# Minibinder swaps against a polymerase beta nucleotidyltransferase domain

The target is a polymerase beta nucleotidyltransferase domain-containing protein from unclassified Candidatus Omnitrophota.

Target sequence: MLKSAIEVKKIARKTAHFLKNNIEIERGYLFGSYAIGTPHKDSDIDLAFFSPTVNKMRLDDKITFLSKMAREVDSAVEIHLFAATCLKEARPTNFYGHIIKTGKRIV

Starting minibinder: MSAIERILRAIRKSSSHMSPRARSLKRLVEAIKEILENNPGLSRDTREFLVDALMRALQRLFRALRRQ

Computed backbone of the complex, before any changes:
Amino acid sequence: MLKSAIEVKKIARKTAHFLKNNIEIERGYLFGSYAIGTPHKDSDIDLAFFSPTVNKMRLDDKITFLSKMAREVDSAVEIHLFAATCLKEARPTNFYGHIIKTGKRIV
Amino acid sequence: MSAIERILRAIRKSSSHMSPRARSLKRLVEAIKEILENNPGLSRDTREFLVDALMRALQRLFRALRRQ
Repeated sequence: MLKSAIEVKKIARKTAHFLKNNIEIERGYLFGSYAIGTPHKDSDIDLAFFSPTVNKMRLDDKITFLSKMAREVDSAVEIHLFAATCLKEARPTNFYGHIIKTGKRIV
Repeated sequence: MSAIERILRAIRKSSSHMSPRARSLKRLVEAIKEILENNPGLSRDTREFLVDALMRALQRLFRALRRQ
């Protein structure tokens, strides 16, 4: 279902609040079609979070965390979790560098 | 047992009504998991991309299963 910019921002803030119960968030971005301005009715709300808490997470820790959060967030949201160290490793050629370049800061 | 293996096992037990989309997403999750396990020499950028793709596939799978 296509959402307005105001709805998307509200959903993004609510998502960040739920995540903050378990992780520290250094930066958050809205990216993808809603950030670029080309969404359609089936577009996901792509939210990227860069977290010092995630620096220490193994893949299993990320999956466990994600399964807990899936029940709490809007069904249109896709969560992208990155270690905060990825901010320092951002390059034009990697996908988190792309997220930082094209995304809109939400945290 | 890894978290992915636990999730996939739980899905198998309840899969009598799995939609075609959910089945495709399950196959995608399994494929990415296998790539990550069998390729320890991947560049960090490639590994992070695949981990993100796995996490996206899992989220889409959870949504597909809830709609059933």

All structures and binding effects here are computed, not measured.

## Candidate 1

With L36->F and L54->N, the binder ranks far worse than the starting design. Binder L54, in helix 3, originally rests against target L59, which L36 in helix 2 only grazes. The candidate cannot be placed reliably on the target, so there are no new contacts to interpret. A polar amide may suit this hydrophobic spot poorly, or the phenylalanine may crowd the binder's fold. Both swaps are dropped.

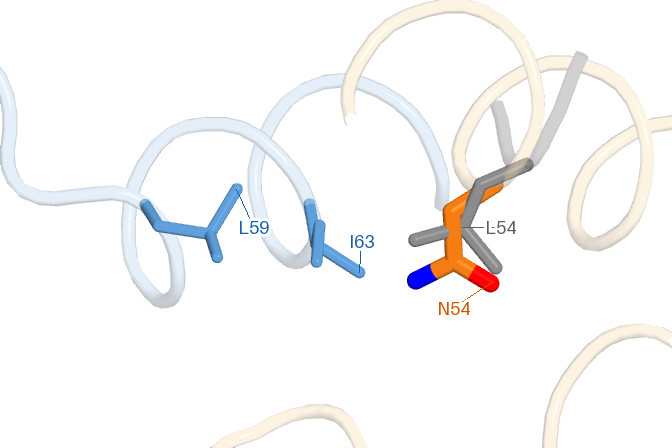
L54->N beside target L59 and I63, with the old side chain in gray, the new one in orange and target residues in blue. These views use one predicted model apiece and draw its polar contacts as dashes; the discussion ignores those that don't recur across predictions.

## Candidate 2

R56->I makes a better predicted binder. In helix 3, the arginine lies against target H80, while the isoleucine covers both H80 and E78, neighbors on one face of a target strand. A compact hydrophobic side chain plausibly fits this surface better than a long, flexible, charged one. The gain comes even though binder D45, E48 and F49 lose contacts with target F95 and Y96. This candidate becomes the incumbent.

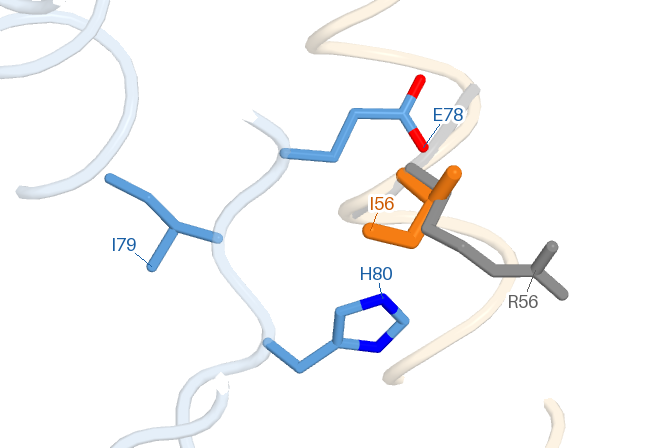
R56->I with target E78, I79 and H80.

## Candidate 3

Computed binding goes down with M55->E. The methionine, in the middle of helix 3, nestles among target K62, I63 and L66. Glutamate keeps L66 and forms a salt bridge with K62, but gives up I63, and binder L54 comes away from target L59. The new ion pair apparently does not repay the cost of putting a charge into a largely hydrophobic patch. M55 stays.

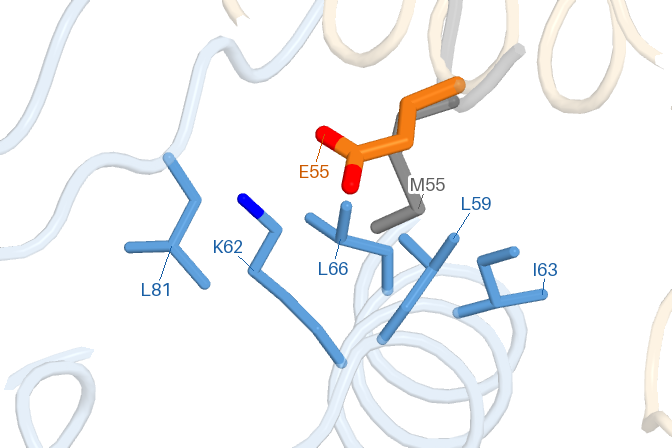
M55->E among target L59, K62, I63, L66 and L81.

## Candidate 4

L54->E ranks far worse than the incumbent. Where leucine meets target L59, glutamate finds no lasting partner. The damage spreads, as binder A3, M55 and Q59 lose their packing against target I63, K62 and I79, respectively. This single swap suggests that a charged group is badly tolerated at position 54, and it makes the asparagine a plausible culprit in candidate 1. The leucine is retained.

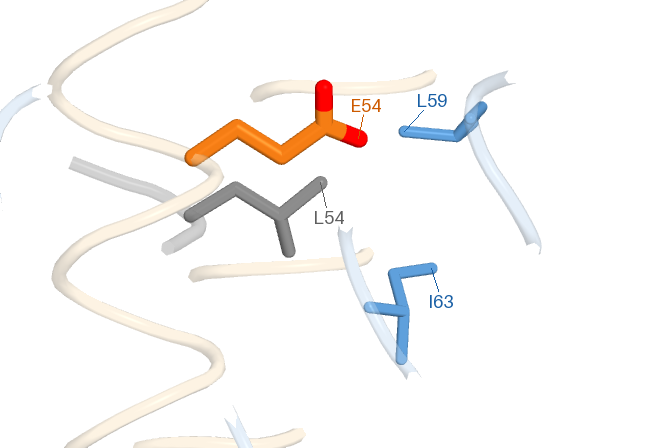
L54->E next to target L59 and I63.

## Candidate 5

Swapping R66->Y gives a poorer predicted binder. Near the end of helix 3, the arginine only brushes target A70 and S75, and the tyrosine makes similarly faint contact with target R71. Binder F49 and D52 even gain contact with target F95. The contacts do not explain the decline, and the incumbent keeps R66.

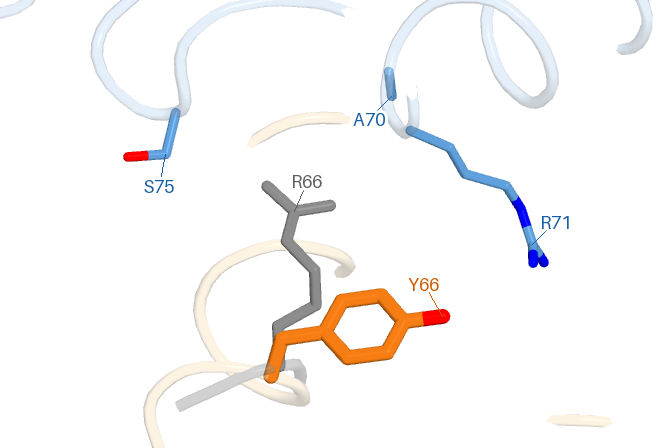
R66->Y near target A70, R71 and S75.

## Candidate 6

For I56->N, computed binding goes down. Isoleucine lies across target E78 and H80. Asparagine still leans on E78, but trades the packing against H80 for a hydrogen bond to it. With both arginine and asparagine ranking below isoleucine, the likely preference here is for nonpolar coverage of the strand. Contacts gained with target N94, F95 and Y96 do not make up the difference, and I56 remains.

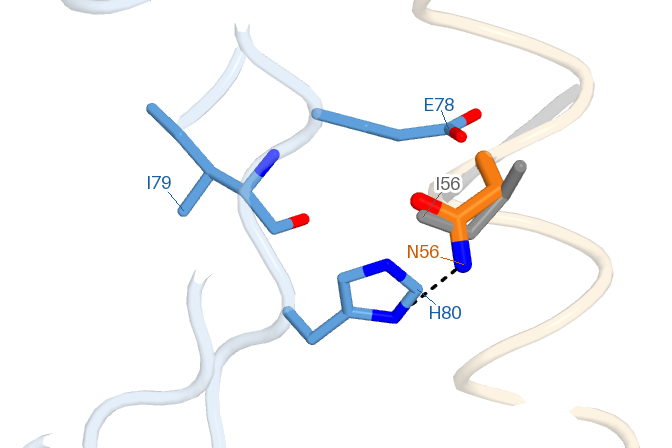
I56->N with target E78, I79 and H80.

## Candidate 7

The pair I56->N and L58->F ranks worse. This time the asparagine retains isoleucine's packing against target E78 and H80 and adds a hydrogen bond to H80. Phenylalanine, also in helix 3, meets target I63 as leucine does, but binder A3 and M55 lose I63, and L54 loses target L59. The larger ring may displace its neighbors. However, I56->N already lowers the ranking alone, so the phenylalanine's share is unclear. Neither swap is kept.

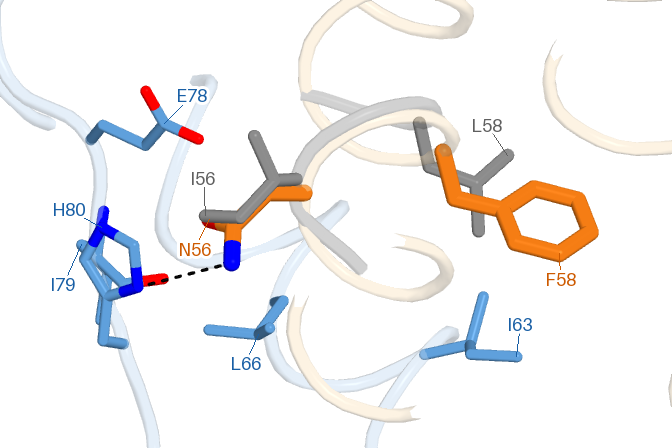
I56->N and L58->F with target I63, L66, E78, I79 and H80.

## Candidate 8

S2->P together with R44->N leaves computed binding about level. At the binder's N-terminus, proline settles against target D60, which serine only skims. Binder M1 picks up target L59 as L54 lets go of it. In helix 3, asparagine forfeits arginine's salt bridge to target E89 and finds no stable replacement. Either that bridge matters little or the N-terminal gains offset its loss. The incumbent stands.

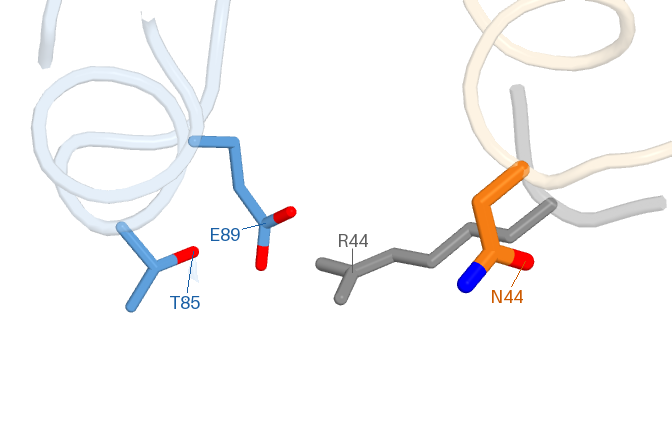
R44->N near target T85 and E89.

## Candidate 9

A binder carrying S2->H and I4->R ranks worse. Histidine loses even the serine's light touch on target D60. In helix 1, isoleucine sits against target I63, whereas arginine only just reaches D60 and forms no salt bridge. Binder A3 also parts from I63. Reduced hydrophobic cover over I63 is a reasonable explanation, although the two swaps are not separated. Both are discarded.

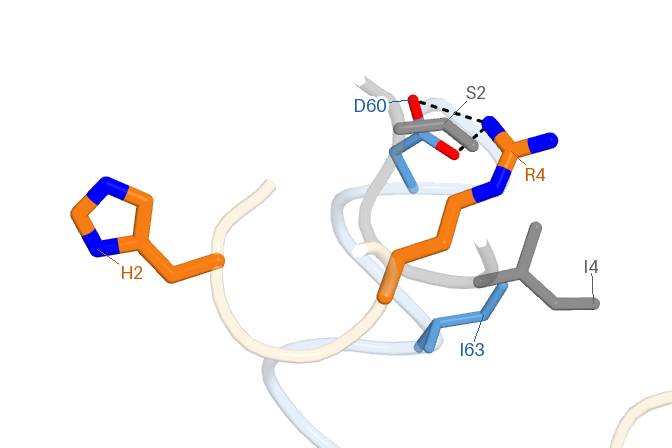
I4->R and S2->H beside target D60 and I63.

## Candidate 10

Combining I7->M with R63->I yields a far poorer predicted binder. In helix 1, methionine turns a marginal contact with target I63 into firmer packing. In helix 3, binder R63 forms salt bridges with target D44 and E78 and a hydrogen bond to the backbone of target S75, while isoleucine merely rests against S75. Stripping a positive, hydrogen-bonding group from this acidic region is the likelier cause, but the methionine may contribute. The incumbent is unchanged.

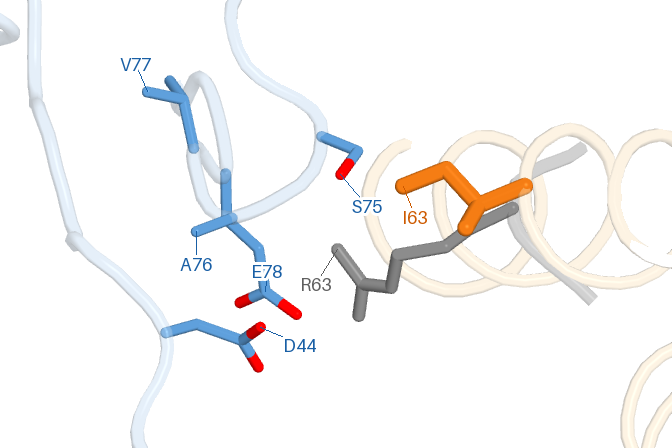
R63->I with target D44, S75, A76, V77 and E78.

## Candidate 11

L54->V with R60->N ranks about the same as the incumbent. The shorter valine hardly reaches target L59, yet stays hydrophobic. At position 60 in helix 3, arginine's salt bridges to target D44 and E78 give way to a hydrogen bond from asparagine to E78. Unless the swaps offset each other, position 54 seems to need nonpolar character more than close contact, and position 60 can manage with a neutral hydrogen-bond donor. Neither is carried forward.

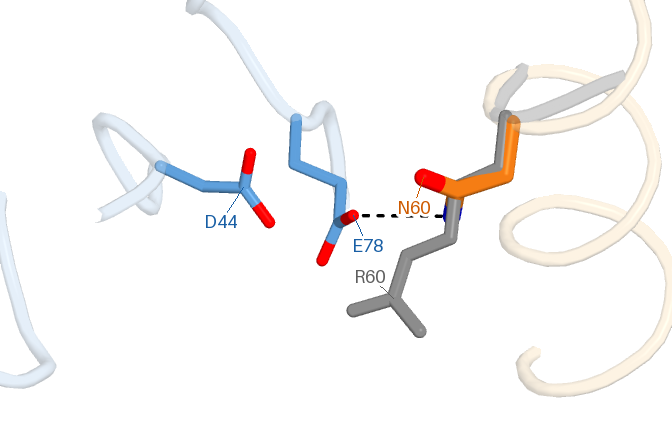
R60->N facing target D44 and E78.

## Candidate 12

Computed binding goes down sharply with M55->E and R60->V. Glutamate again pairs with target K62 and loses methionine's contact with target I63. Valine cannot replace arginine's salt bridges and scarcely meets target E78, while binder R63 also loses its bridge to target D44. The drop is larger than for M55->E alone, so the valine appears to add harm in this background, perhaps by leaving E78 with less polar support. M55 and R60 stay.

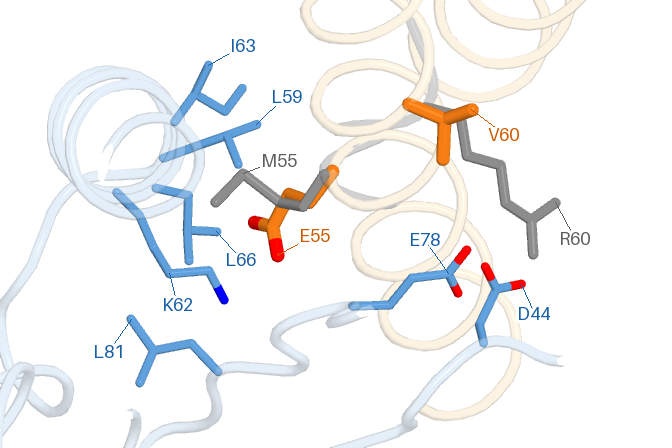
M55->E and R60->V with target D44, L59, K62, I63, L66, E78 and L81.

## Candidate 13

L58->M is a poorer predicted binder than the incumbent. Leucine sits snugly against target I63, but methionine makes only glancing contact, and binder A3 slips off I63 too. Since both side chains are hydrophobic, shape probably matters: the branched leucine seems to fill this space better than a slender, flexible chain. L58 is kept.

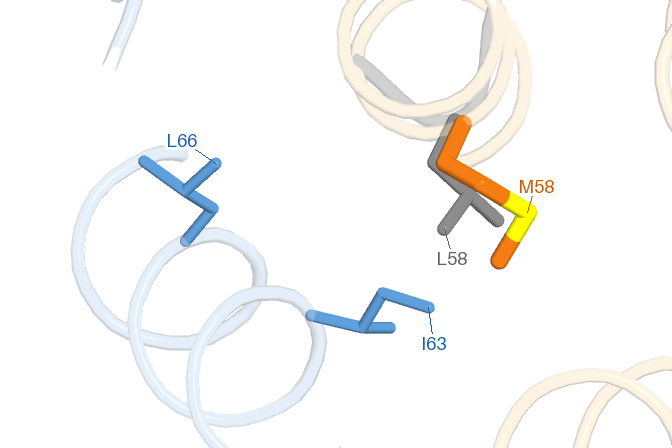
L58->M beside target I63 and L66.

## Candidate 14

With M55->H and Q59->V, the candidate ranks far worse. Of methionine's partners, target K62, I63 and L66, histidine keeps only L66. Binder Q59, in helix 3, lies against target L66, E78 and I79 and hydrogen-bonds to the I79 backbone, whereas valine holds none of these. Histidine takes over the bond to I79, but the binder shifts on the target and loses other contacts. Disrupting adjacent central anchors probably explains the fall, though the blame cannot be divided. Both swaps are dropped.

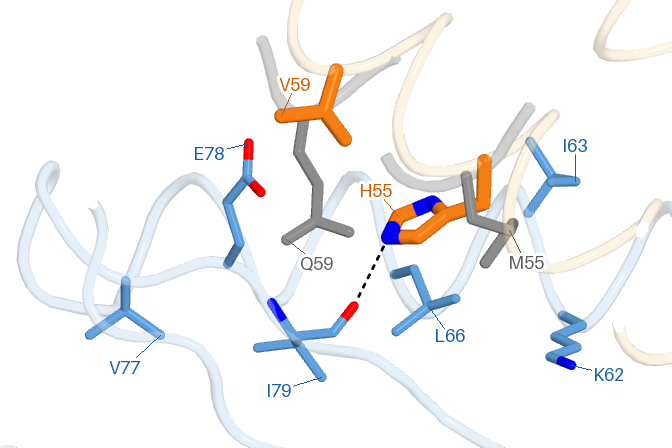
M55->H and Q59->V with target K62, I63, L66, V77, E78 and I79.

## Candidate 15

R63->K leaves the ranking essentially unchanged. Lysine lacks arginine's salt bridges to target D44 and E78, but keeps the hydrogen bond to the backbone of target S75 and adds one to that of target V77. Set beside the isoleucine in candidate 10, this suggests that a long, positive hydrogen-bond donor matters more than those particular bridges. The incumbent retains R63.

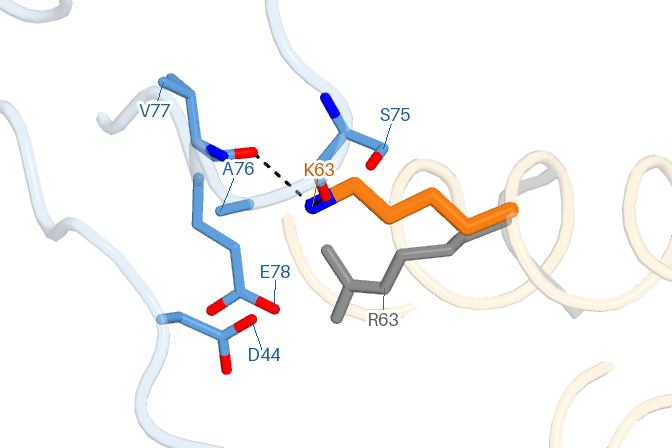
R63->K with target D44, S75, A76, V77 and E78.

## Candidate 16

Computed binding goes up with M18->L and D52->H. Position 18 lies in a binder loop, and neither residue there holds a contact with the target. In helix 3, histidine preserves aspartate's hydrogen bond to target H80 and its packing against H80 and F82, and also reaches target F95. Binder M55 trades target I63 for L81. A ring that can hydrogen-bond plausibly suits this aromatic patch better than a carboxylate, although an indirect effect of L18 cannot be excluded. Both swaps enter the incumbent.

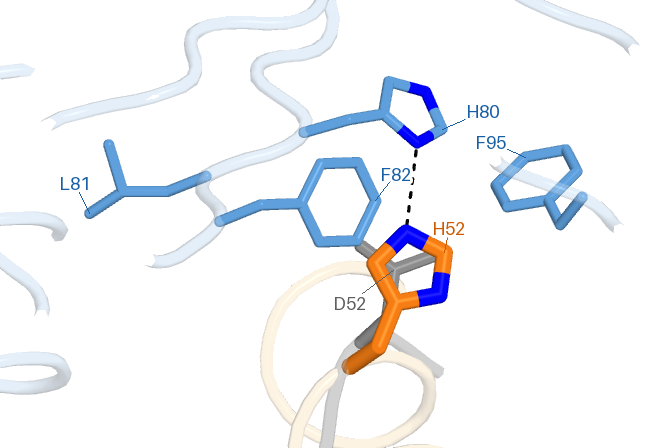
D52->H with target H80, L81, F82 and F95.

## The final design and what the target favors

Candidate 16 is the best design overall. It carries M18->L, D52->H and R56->I, ranks better than the start, and has a confidently predicted interface.

Final sequence: MSAIERILRAIRKSSSHLSPRARSLKRLVEAIKEILENNPGLSRDTREFLVHALMIALQRLFRALRRQ

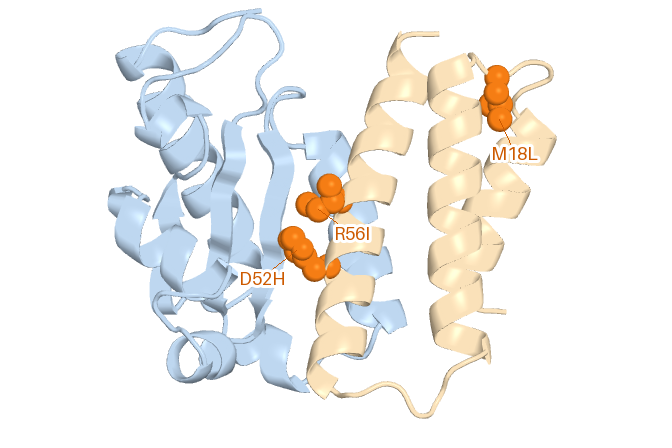
The whole final complex, with the target in pale blue, the binder in pale orange and side chains that differ from the start as orange spheres.

Binder helix 3 carries most of the interface. Against the target helix bearing L59, I63 and L66, the predictions favor hydrophobic side chains: leucine or possibly valine at binder position 54, methionine at 55 and leucine at 58. Binder A3 adds cover over target D60 and I63.

Along the target strand from E78 to F82, they favor isoleucine at binder position 56 and, on the evidence of a paired swap, histidine at 52. Binder Q59 links to the target's I79 backbone and looks worth keeping, though it is never changed alone. Near target D44 and E78, hydrogen-bond donors are favored: arginine or perhaps asparagine at binder position 60, and arginine or lysine at 63.

The predictions argue against glutamate at binder positions 54 and 55, arginine or asparagine at 56, methionine at 58 and tyrosine at 66. Paired swaps also caution against arginine at 4, asparagine at 54, and short hydrophobic side chains at 59, 60 and 63. An extra salt bridge or hydrogen bond is not expected to help when it costs well-fitted hydrophobic packing.